# Reshaping a nanobody against a bacterial START domain protein

The target is a bacterial coenzyme Q-binding protein, a COQ10 START domain-containing protein: MHCENVIEMAGSLERIYELAANIQDWPALLPHYRYVRVLEQSERHKVAAMGARRGWFPVSWRARQDLLPEQHRIRFRHLGGVSRGMEVEWRLVPASHRVRVTITHDLNYPIPLLGPLFAHYIVGELFVKPIANMTLRRIKEIVEGEAKQAG

The starting binder is a nanobody, numbered sequentially along its chain: QVQLQESGGGLVQAGDSLRLSCAASGRKLSGYPVGWFRQAPGKEREFVAASLGDTYYADSVKGRFTISRNNAKNTVYLQMNSLKPEDTAVYYCVAIFNEYDPSDGMLVFKYYWGQGTQVTVSS

Computed backbone of the complex, before any changes:
Amino acid sequence: MHCENVIEMAGSLERIYELAANIQDWPALLPHYRYVRVLEQSERHKVAAMGARRGWFPVSWRARQDLLPEQHRIRFRHLGGVSRGMEVEWRLVPASHRVRVTITHDLNYPIPLLGPLFAHYIVGELFVKPIANMTLRRIKEIVEGEAKQAG
Amino acid sequence: QVQLQESGGGLVQAGDSLRLSCAASGRKLSGYPVGWFRQAPGKEREFVAASLGDTYYADSVKGRFTISRNNAKNTVYLQMNSLKPEDTAVYYCVAIFNEYDPSDGMLVFKYYWGQGTQVTVSS
């Protein structure tokens, strides 16, 4: 399974990176996040138990987050839960007067019965793409709202 | 215990319509992911349609097939219009629930499949 979500935002790259990196704040900022419980933390690394929702359907996973701020990238690897083994990367790229934010999700999901189609349509289309899209839309609202107030 | 029972399959001619039903017992489907998969002879099982608020379709059936639900009857439907010989397959209903994994307390998916219903489309 490979999924890609892309959005452009009018705001500072540094501020967008800060919002994406501080996952402990996501339940307060992102209505679809139920919790983020930080289990381990260092300067550039977190391990967290995370829960989100898709409508009424709750999902949860444990993830390692690695920060690469000099490259404007954030990486996650899912360590447990329904999406164990998923690799996630946020990439922030300046584009004229905006910042292009891309989230990629990659999962080799060797379910003998359903394989790549299950990963793509059940995990990818029903959960990953909508949840990532809601995250990106909400961050866009926050940073563009802040930019208007500053202007 | 969740059980799914498909019905509505049969032999039809190309261009015909057919409606599949999937009745669930043991648990309510409302609010949970549901879907349809199919398997043609000699091929792997492939995705057809899914619903969780929004609906999603395989490209090969988009515009011809519609997934829907009746929550009062605890039933999922697949309306199949403009059927083609390539749609010939056994059609399976699936429902997805979550349960806590006792080993780490994380929610995991539990998948329940129906037994399948044969759809045959002749030229």
């Amino acid at each position: 399974m490979h999924c890609e979500n892309v959005i452009e935002m009018a705001g500072s790259l540094e501020r967008i990176y800060e919002l994406a990196a501080n996952i402990q704040d996501w339940p307060a900022l992102l209505p679809h996040y139920r919790y983020v419980r930080v289990l381990e933390q260092s300067e550039r690394h977190k391990v967290a138990a995370m829960g989100a929702r898709r409508g009424w359907f709750p999902v949860s996973w444990r993830a390692r987050q690695d920060l690469l701020p000099e490259q404007h990238r954030i990486r996650f690897r899912h360590l447990g839960g329904v999406s164990r083994g998923m690799e996630v990367e946020w990439r922030l790229v300046p584009a004229s007067h905006r910042v292009r934010v891309t989230i990629t999700h990659d999962l080799n999901y060797p379910i003998p019965l359903l394989g790549p189609l299950f990963a793509h349509y059940i995990v990818g289309e029903l959960f990953v793409k909508p949840i990532a899209n809601m995250t990106l839309r909400r961050i866009k609202e926050i940073v563009e709202g802040e930019a208007k107030q500053a202007g | 215990q969740v059980q799914l029972q498909e019905s509505g399959g049969g032999l039809v001619q190309a261009g015909d319509s057919l409606r599949l039903s999937c009745a669930a017992s043991g648990r309510k489907l409302s609010g949970y992911p549901v879907g349809w998969f199919r398997q043609a002879p000699g091929k792997e099982r492939e995705f057809v349609a899914a619903s969780l608020g929004d609906t999603y379709y395989a490209d090969s059936v988009k515009g011809r097939f519609t997934i829907s639900r009746n929550n009062a009857k605890n039933t999922v439907y697949l309306q199949m219009n403009s059927l083609k010989p390539e749609d010939t397959a056994v059609y399976y209903c699936v429902a997805i629930f979550n349960e806590y994994d006792p080993s780490d307390g994380m929610l995991v998916f539990k998948y329940y499949w129906g037994q399948g219903t044969q759809v045959t489309v002749s030229s």

All structures and outcomes here are computed, not measured, and real binding may differ.

1. Is Leu52→Ile/Phe109→Tyr expected to increase the binder's affinity? No, a large decrease is expected. The binder's Leu52, in CDR2, lies against target Arg54 and Phe127, while Phe109, in CDR3, sits among target Phe57, Val59, Val82 and Phe127. The variant cannot be placed reliably, so its contacts are unknown. A hydroxyl may be unwelcome in that oily cluster, but either substitution could be responsible. The starting sequence remains the working design.

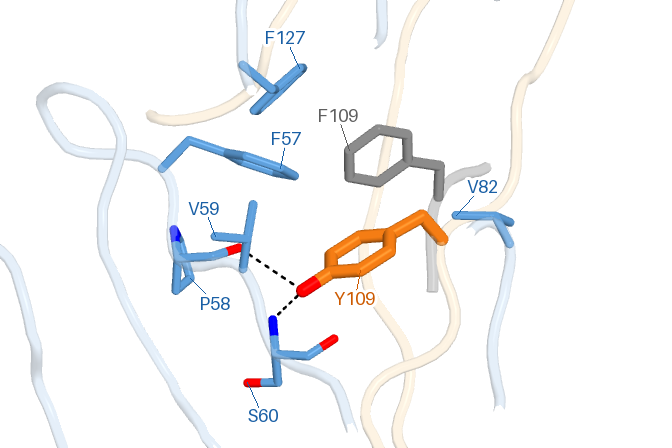
Phe109→Tyr near target Phe57, Val59, Val82 and Phe127, with the old side chain gray, the new one orange and the target's residues blue. In every panel, a dashed line is a polar contact in that particular model; the text follows the consensus of the predictions, so the two can differ.

2. What's the binding verdict on Ala58→Val/Met106→Leu? Favorable: stronger binding is predicted. In CDR3, Leu106 keeps methionine's contacts with target Ser60 and Trp61 and adds Gly80. Position 58, in CDR2, only grazes target Tyr121 with either side chain. A snugger fit for the branched leucine is the likelier explanation, though it is not tested alone. Both substitutions enter the working design.

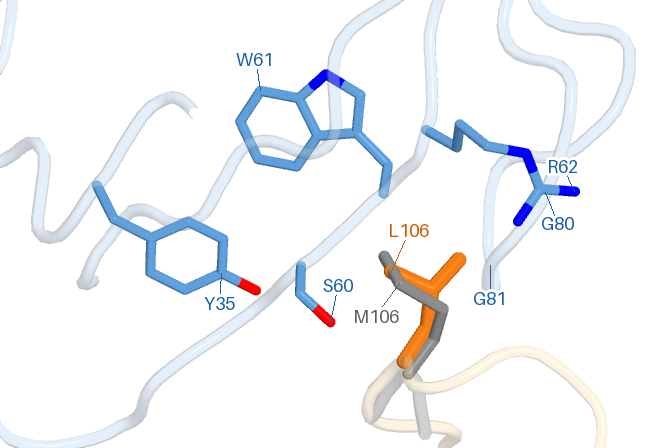
Met106→Leu beside target Ser60, Trp61, Gly80 and Gly81.

3. Does Leu52→Phe/Leu107→Thr disrupt the binder's association with the target? No, association is predicted to improve. Phe52 keeps leucine's contacts and also reaches target Phe57 and Leu126. In CDR3, Thr107 trades contact with target Pro58 for Val59 and Ser60, and adds hydrogen bonds to Ser60 and the backbone of Val82. An aromatic ring plausibly suits the hydrophobic patch, and a small hydroxyl side chain the exposed strand. Although binder Tyr56 and Asn98 each lose a hydrogen bond, both substitutions carry forward.

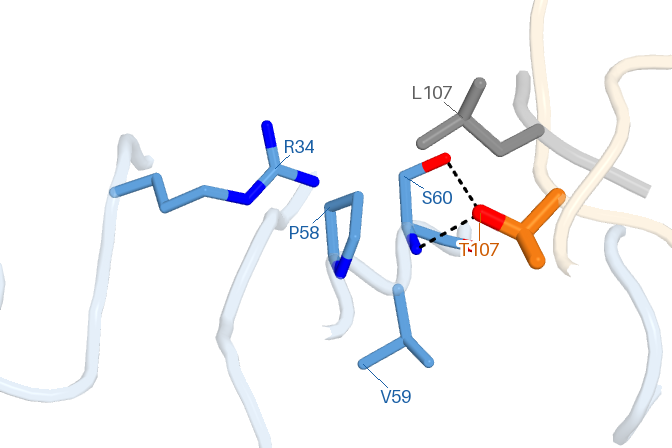
Leu107→Thr alongside target Pro58, Val59 and Ser60.

4. Does binding survive Gly53→Asp/Asp54→Glu/Tyr111→Ile intact? No, it weakens sharply in the model. The new contacts look attractive: Asp53 in CDR2 forms a salt bridge with target Arg54, and Ile111 in CDR3 meets target Phe118, where neither old residue held a steady contact. But Glu54 loses aspartate's faint touch on Arg54, and binder Phe52 loses both its backbone hydrogen bond to Arg54 and its contact with Leu126. CDR2 may have shifted unfavorably. The working design stands.

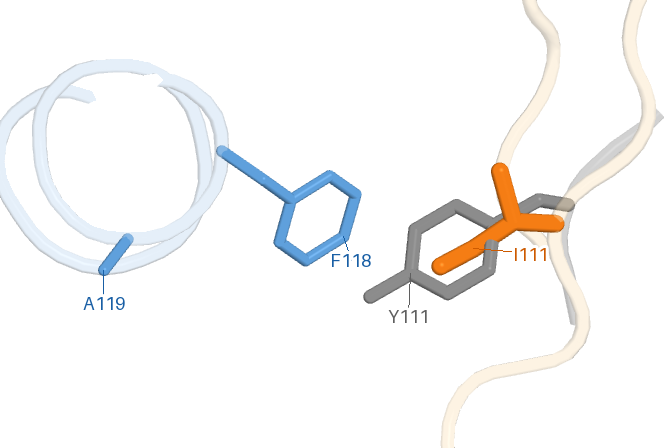
Tyr111→Ile near target Phe118 and Ala119.

5. Is binding gained or reduced with Gly53→Leu/Phe109→Leu? Reduced, and by a lot, according to the prediction. Leu53 finds a new contact with target Arg54, but Leu109 holds only Phe57 and Val82, letting go of Phe127. Binder Phe52 also loses its hydrogen bond, and Leu106 and Thr107 each lose a contact, though Asp104 gains a salt bridge to target Arg62. Leucine may be too small to span the cluster at 109. Neither substitution is kept.

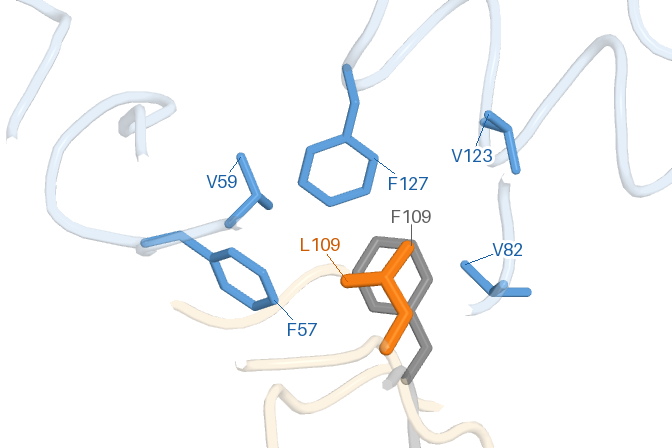
Phe109→Leu among target Phe57, Val59, Val82, Val123 and Phe127.

6. Should Phe52→Asn/Phe109→Leu raise affinity? No, a steep drop is expected. The two binder rings approach target Phe57 and Phe127 from different loops, and this pair removes both, replacing one with a small polar amide. No dependable bound arrangement emerges. Losing so much hydrophobic surface is a reasonable explanation, and the working design keeps its phenylalanines.

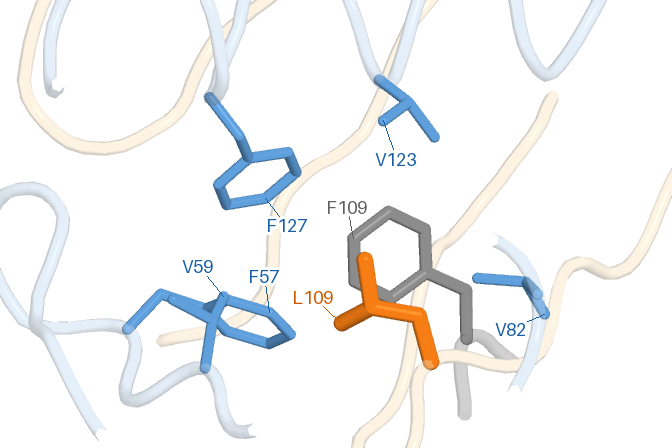
Phe109→Leu with target Phe57, Val82 and Phe127 nearby.

7. What's the verdict on Tyr32→Met/Asn98→Gln/Phe109→Met? Unfavorable: much weaker binding is predicted. Each new side chain keeps its predecessor's partners on the target: Trp56 and Phe57 for Met32 in CDR1, Phe57 and Pro58 for Gln98 in CDR3, and Phe57, Val82 and Phe127 for Met109. However, binder Leu106 and Thr107 loosen their hold on the target's Val59–Ser60 stretch, while new bonds form from Gly31 and Asp104. Flexible chains may support the interface less well than rings, even when touching the same residues. All three are dropped.

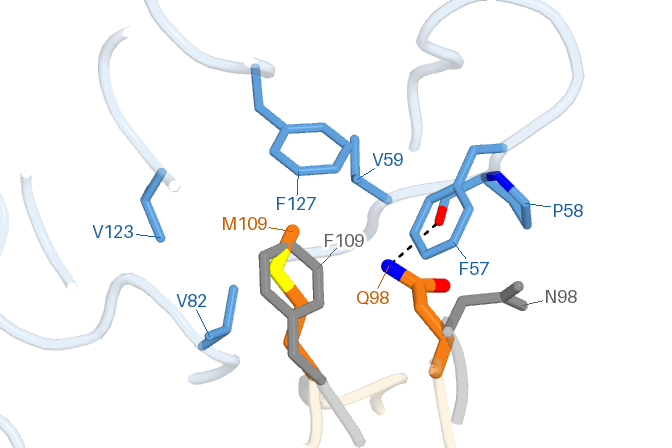
Phe109→Met and Asn98→Gln near target Phe57, Pro58, Val82 and Phe127.

8. Does Asp104→Ser/Leu106→Gly disrupt association? Yes, the model has it weakening. In CDR3, Asp104 only brushes target Arg62, and its replacement gains a backbone hydrogen bond to Gly81. Gly106, however, has no side chain to cover target Ser60, Trp61, Gly80 and Gly81, and neighboring Thr107 loses hydrogen bonds to Ser60. The missing bulk and a floppier loop probably outweigh the new contacts, so the working design is unchanged.

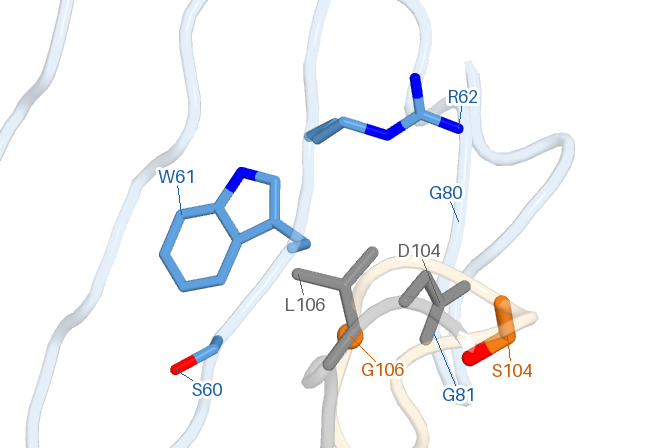
Leu106→Gly and Asp104→Ser beside target Ser60, Trp61, Arg62, Gly80 and Gly81.

9. Does binding come through Ser30→Phe/Tyr32→Met intact? No, it is predicted to weaken. Both positions are in CDR1. Phe30 rests against target Trp56, which serine hardly reached, while Met32 keeps Phe57 but gives up tyrosine's contact with Trp56. Moving the ring along the loop seems a poor trade, although the contacts alone do not show why. The pair is set aside.

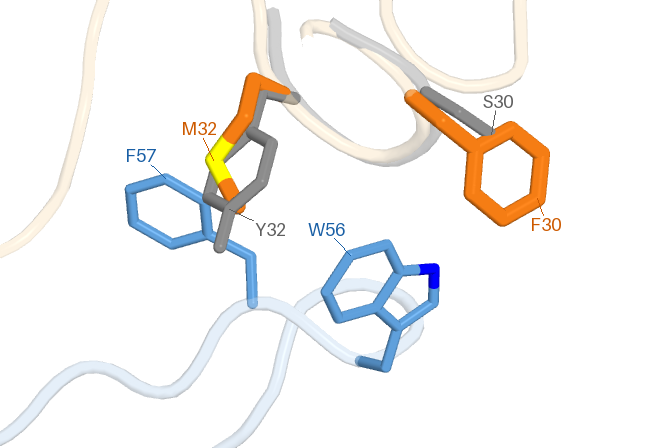
Tyr32→Met and Ser30→Phe next to target Trp56 and Phe57.

10. Is binding gained or reduced with Phe97→Thr/Phe109→Leu? Reduced, the model predicts. Position 97, in CDR3, only skims target Phe57 before and after. Leu109 again misses target Phe127, and binder Thr107 loses a backbone hydrogen bond to Ser60, though Asn98 gains one to Pro58. This points toward position 109, but Phe97 could also matter by supporting the loop's shape. Both phenylalanines stay.

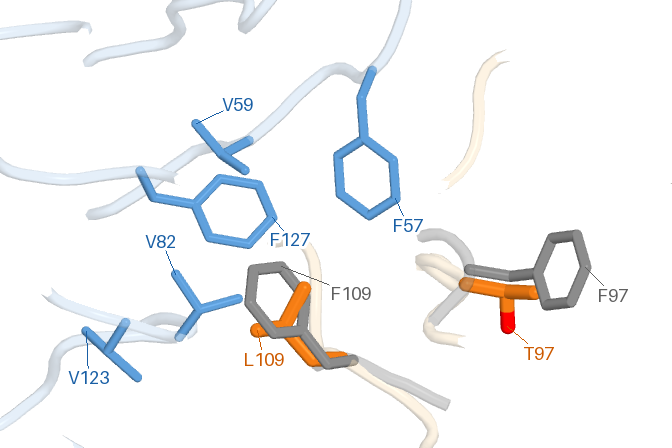
Phe109→Leu and Phe97→Thr, with target Phe57, Val59, Val82, Val123 and Phe127.

11. Is Tyr56→Pro/Ile96→Gly/Phe109→Asn expected to increase affinity? No, a large loss is expected. In the working design, Tyr56 in CDR2 hydrogen-bonds to target Arg54 and touches Leu126, Ile96 in CDR3 lies against Ile122, and Phe109 occupies its hydrophobic cluster. The variant has no trustworthy placement. It strips away nonpolar surface at three sites, and proline and glycine may also disturb the backbone, so no single cause can be named. None is retained.

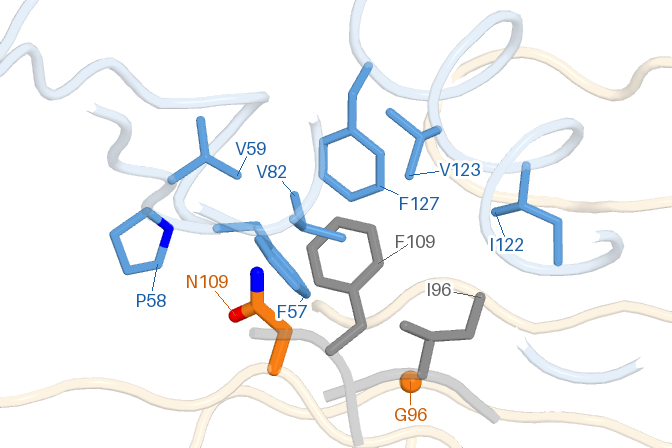
Phe109→Asn and Ile96→Gly, overlaid on the earlier design's pose, near target Phe57, Val82, Ile122 and Phe127.

12. What's the binding verdict on Gly53→Leu/Tyr56→Val/Asn98→Ser? Favorable: tighter binding is predicted. Leu53 adds contact with target Arg54, whose long side chain offers nonpolar surface. Val56 gives up tyrosine's links to Arg54 and Leu126 and settles against Glu125. Ser98 keeps target Phe57 and Pro58 and adds a hydrogen bond to the Pro58 backbone. Binder Phe52 and Thr107 lose hydrogen bonds, so overall fit may matter more than any one bond. Leu53 is evidently tolerated here, which casts more suspicion on Leu109 in step 5. All three join the working design.

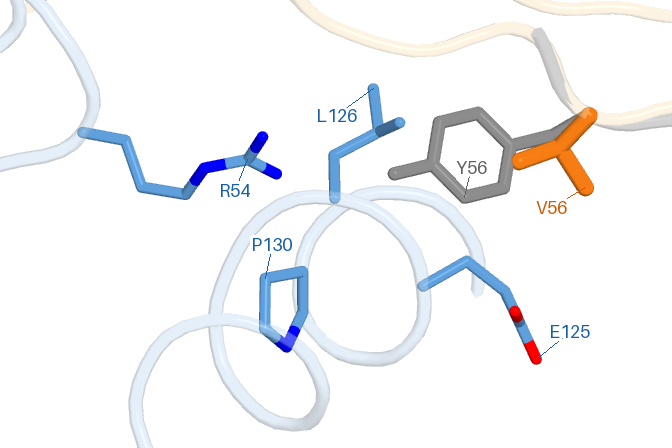
Tyr56→Val near target Arg54, Glu125, Leu126 and Pro130.

13. Does Phe52→His/Phe109→Leu disrupt association? Yes, a weaker association is computed. His52 still meets target Arg54, Phe57 and Phe127 but loses Leu126. Phe109 by now touches target Phe57, Val59, Val82, Val123 and Phe127, of which leucine keeps only Phe57 and Val82. Histidine's ring may be a partial stand-in, since this variant keeps a defined position where the one with asparagine in step 6 does not, although their backgrounds differ. The working design holds.

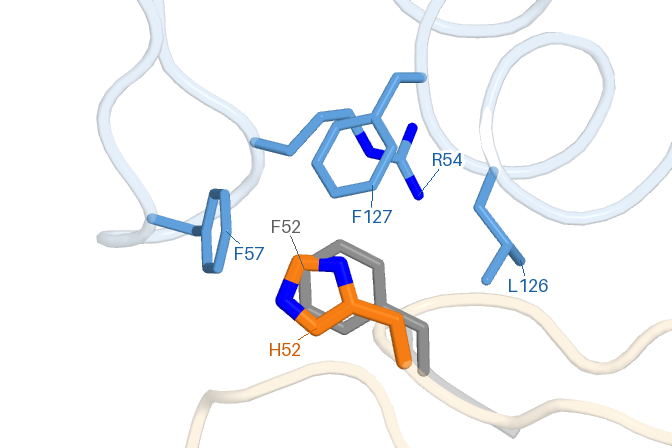
Phe52→His against target Arg54, Phe57, Leu126 and Phe127.

14. Does binding survive Phe52→Glu/Phe109→Val? No, it is predicted to weaken greatly. Glutamate might seem a natural partner for target Arg54, but position 52 also faces Phe57, Leu126 and Phe127, where a charge would be costly to bury. Valine at 109 has even less reach than leucine. These remain inferences, because the model cannot settle on how the variant binds. Both are discarded.

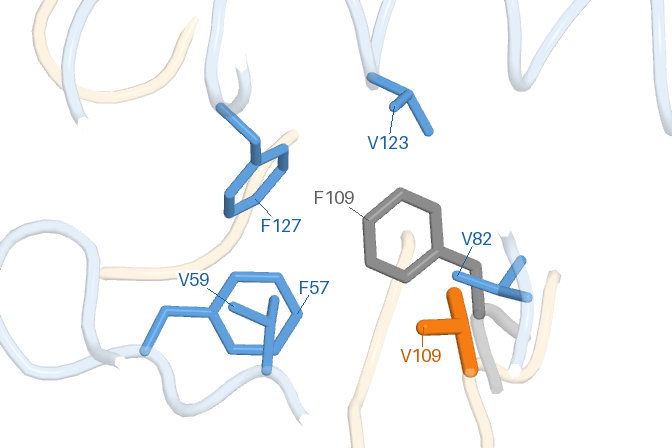
Phe109→Val among target Phe57, Val59, Val82, Val123 and Phe127.

15. Is binding gained or reduced with Lys28→Ser/Pro102→Asn? Neither; it is predicted to stay about the same. Position 28 in CDR1 and position 102 in CDR3 have no lasting contact with the target before or after, which probably explains the indifference. The pair is not adopted.

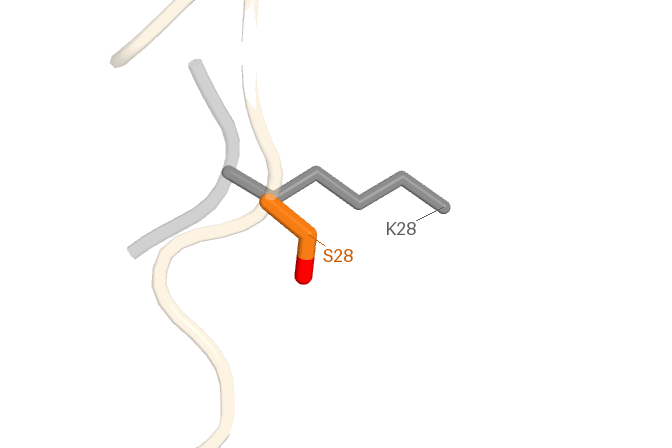
Lys28→Ser, with no target residue close enough to be drawn.

The best design overall is the one from step 12, carrying Leu52→Phe/Gly53→Leu/Tyr56→Val/Ala58→Val/Asn98→Ser/Met106→Leu/Leu107→Thr. It is predicted to bind far better than the start, with moderate confidence in the modelled interface.

Its sequence is: QVQLQESGGGLVQAGDSLRLSCAASGRKLSGYPVGWFRQAPGKEREFVAASFLDTVYVDSVKGRFTISRNNAKNTVYLQMNSLKPEDTAVYYCVAIFSEYDPSDGLTVFKYYWGQGTQVTVSS

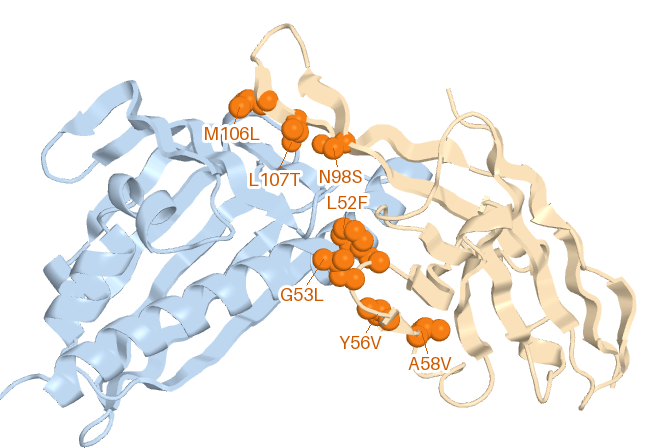
The final complex, with the target pale blue, the binder pale orange and side chains that differ from the start as orange spheres.

What does this target want? The predictions favor phenylalanine at binder positions 52 and 109, covering the hydrophobic patch around target Phe57 and Phe127. Every variant that replaces Phe109 fares worse, though each carries other substitutions too. Binder Tyr32 and Pro33 add cover over Phe57, while Ile96, Tyr111 and framework residues Phe37 and Trp113 meet the helix bearing target Phe118 and Ile122.

Along the target's Pro58–Trp61 strand, the predictions favor small hydrogen-bonding side chains, Ser98 and Thr107, together with the nonpolar bulk of Leu106. In CDR2, the favored arrangement has Leu53 against target Arg54, Asp54 forming a salt bridge with it, and a compact Val56 beside Glu125.

They argue against polar or charged residues at 52, smaller or more polar ones at 109, methionine at 32 and glycine at 106, bearing in mind that none is tested alone. Above all, they disfavor picking up a salt bridge or a peripheral contact at the expense of the aromatic core.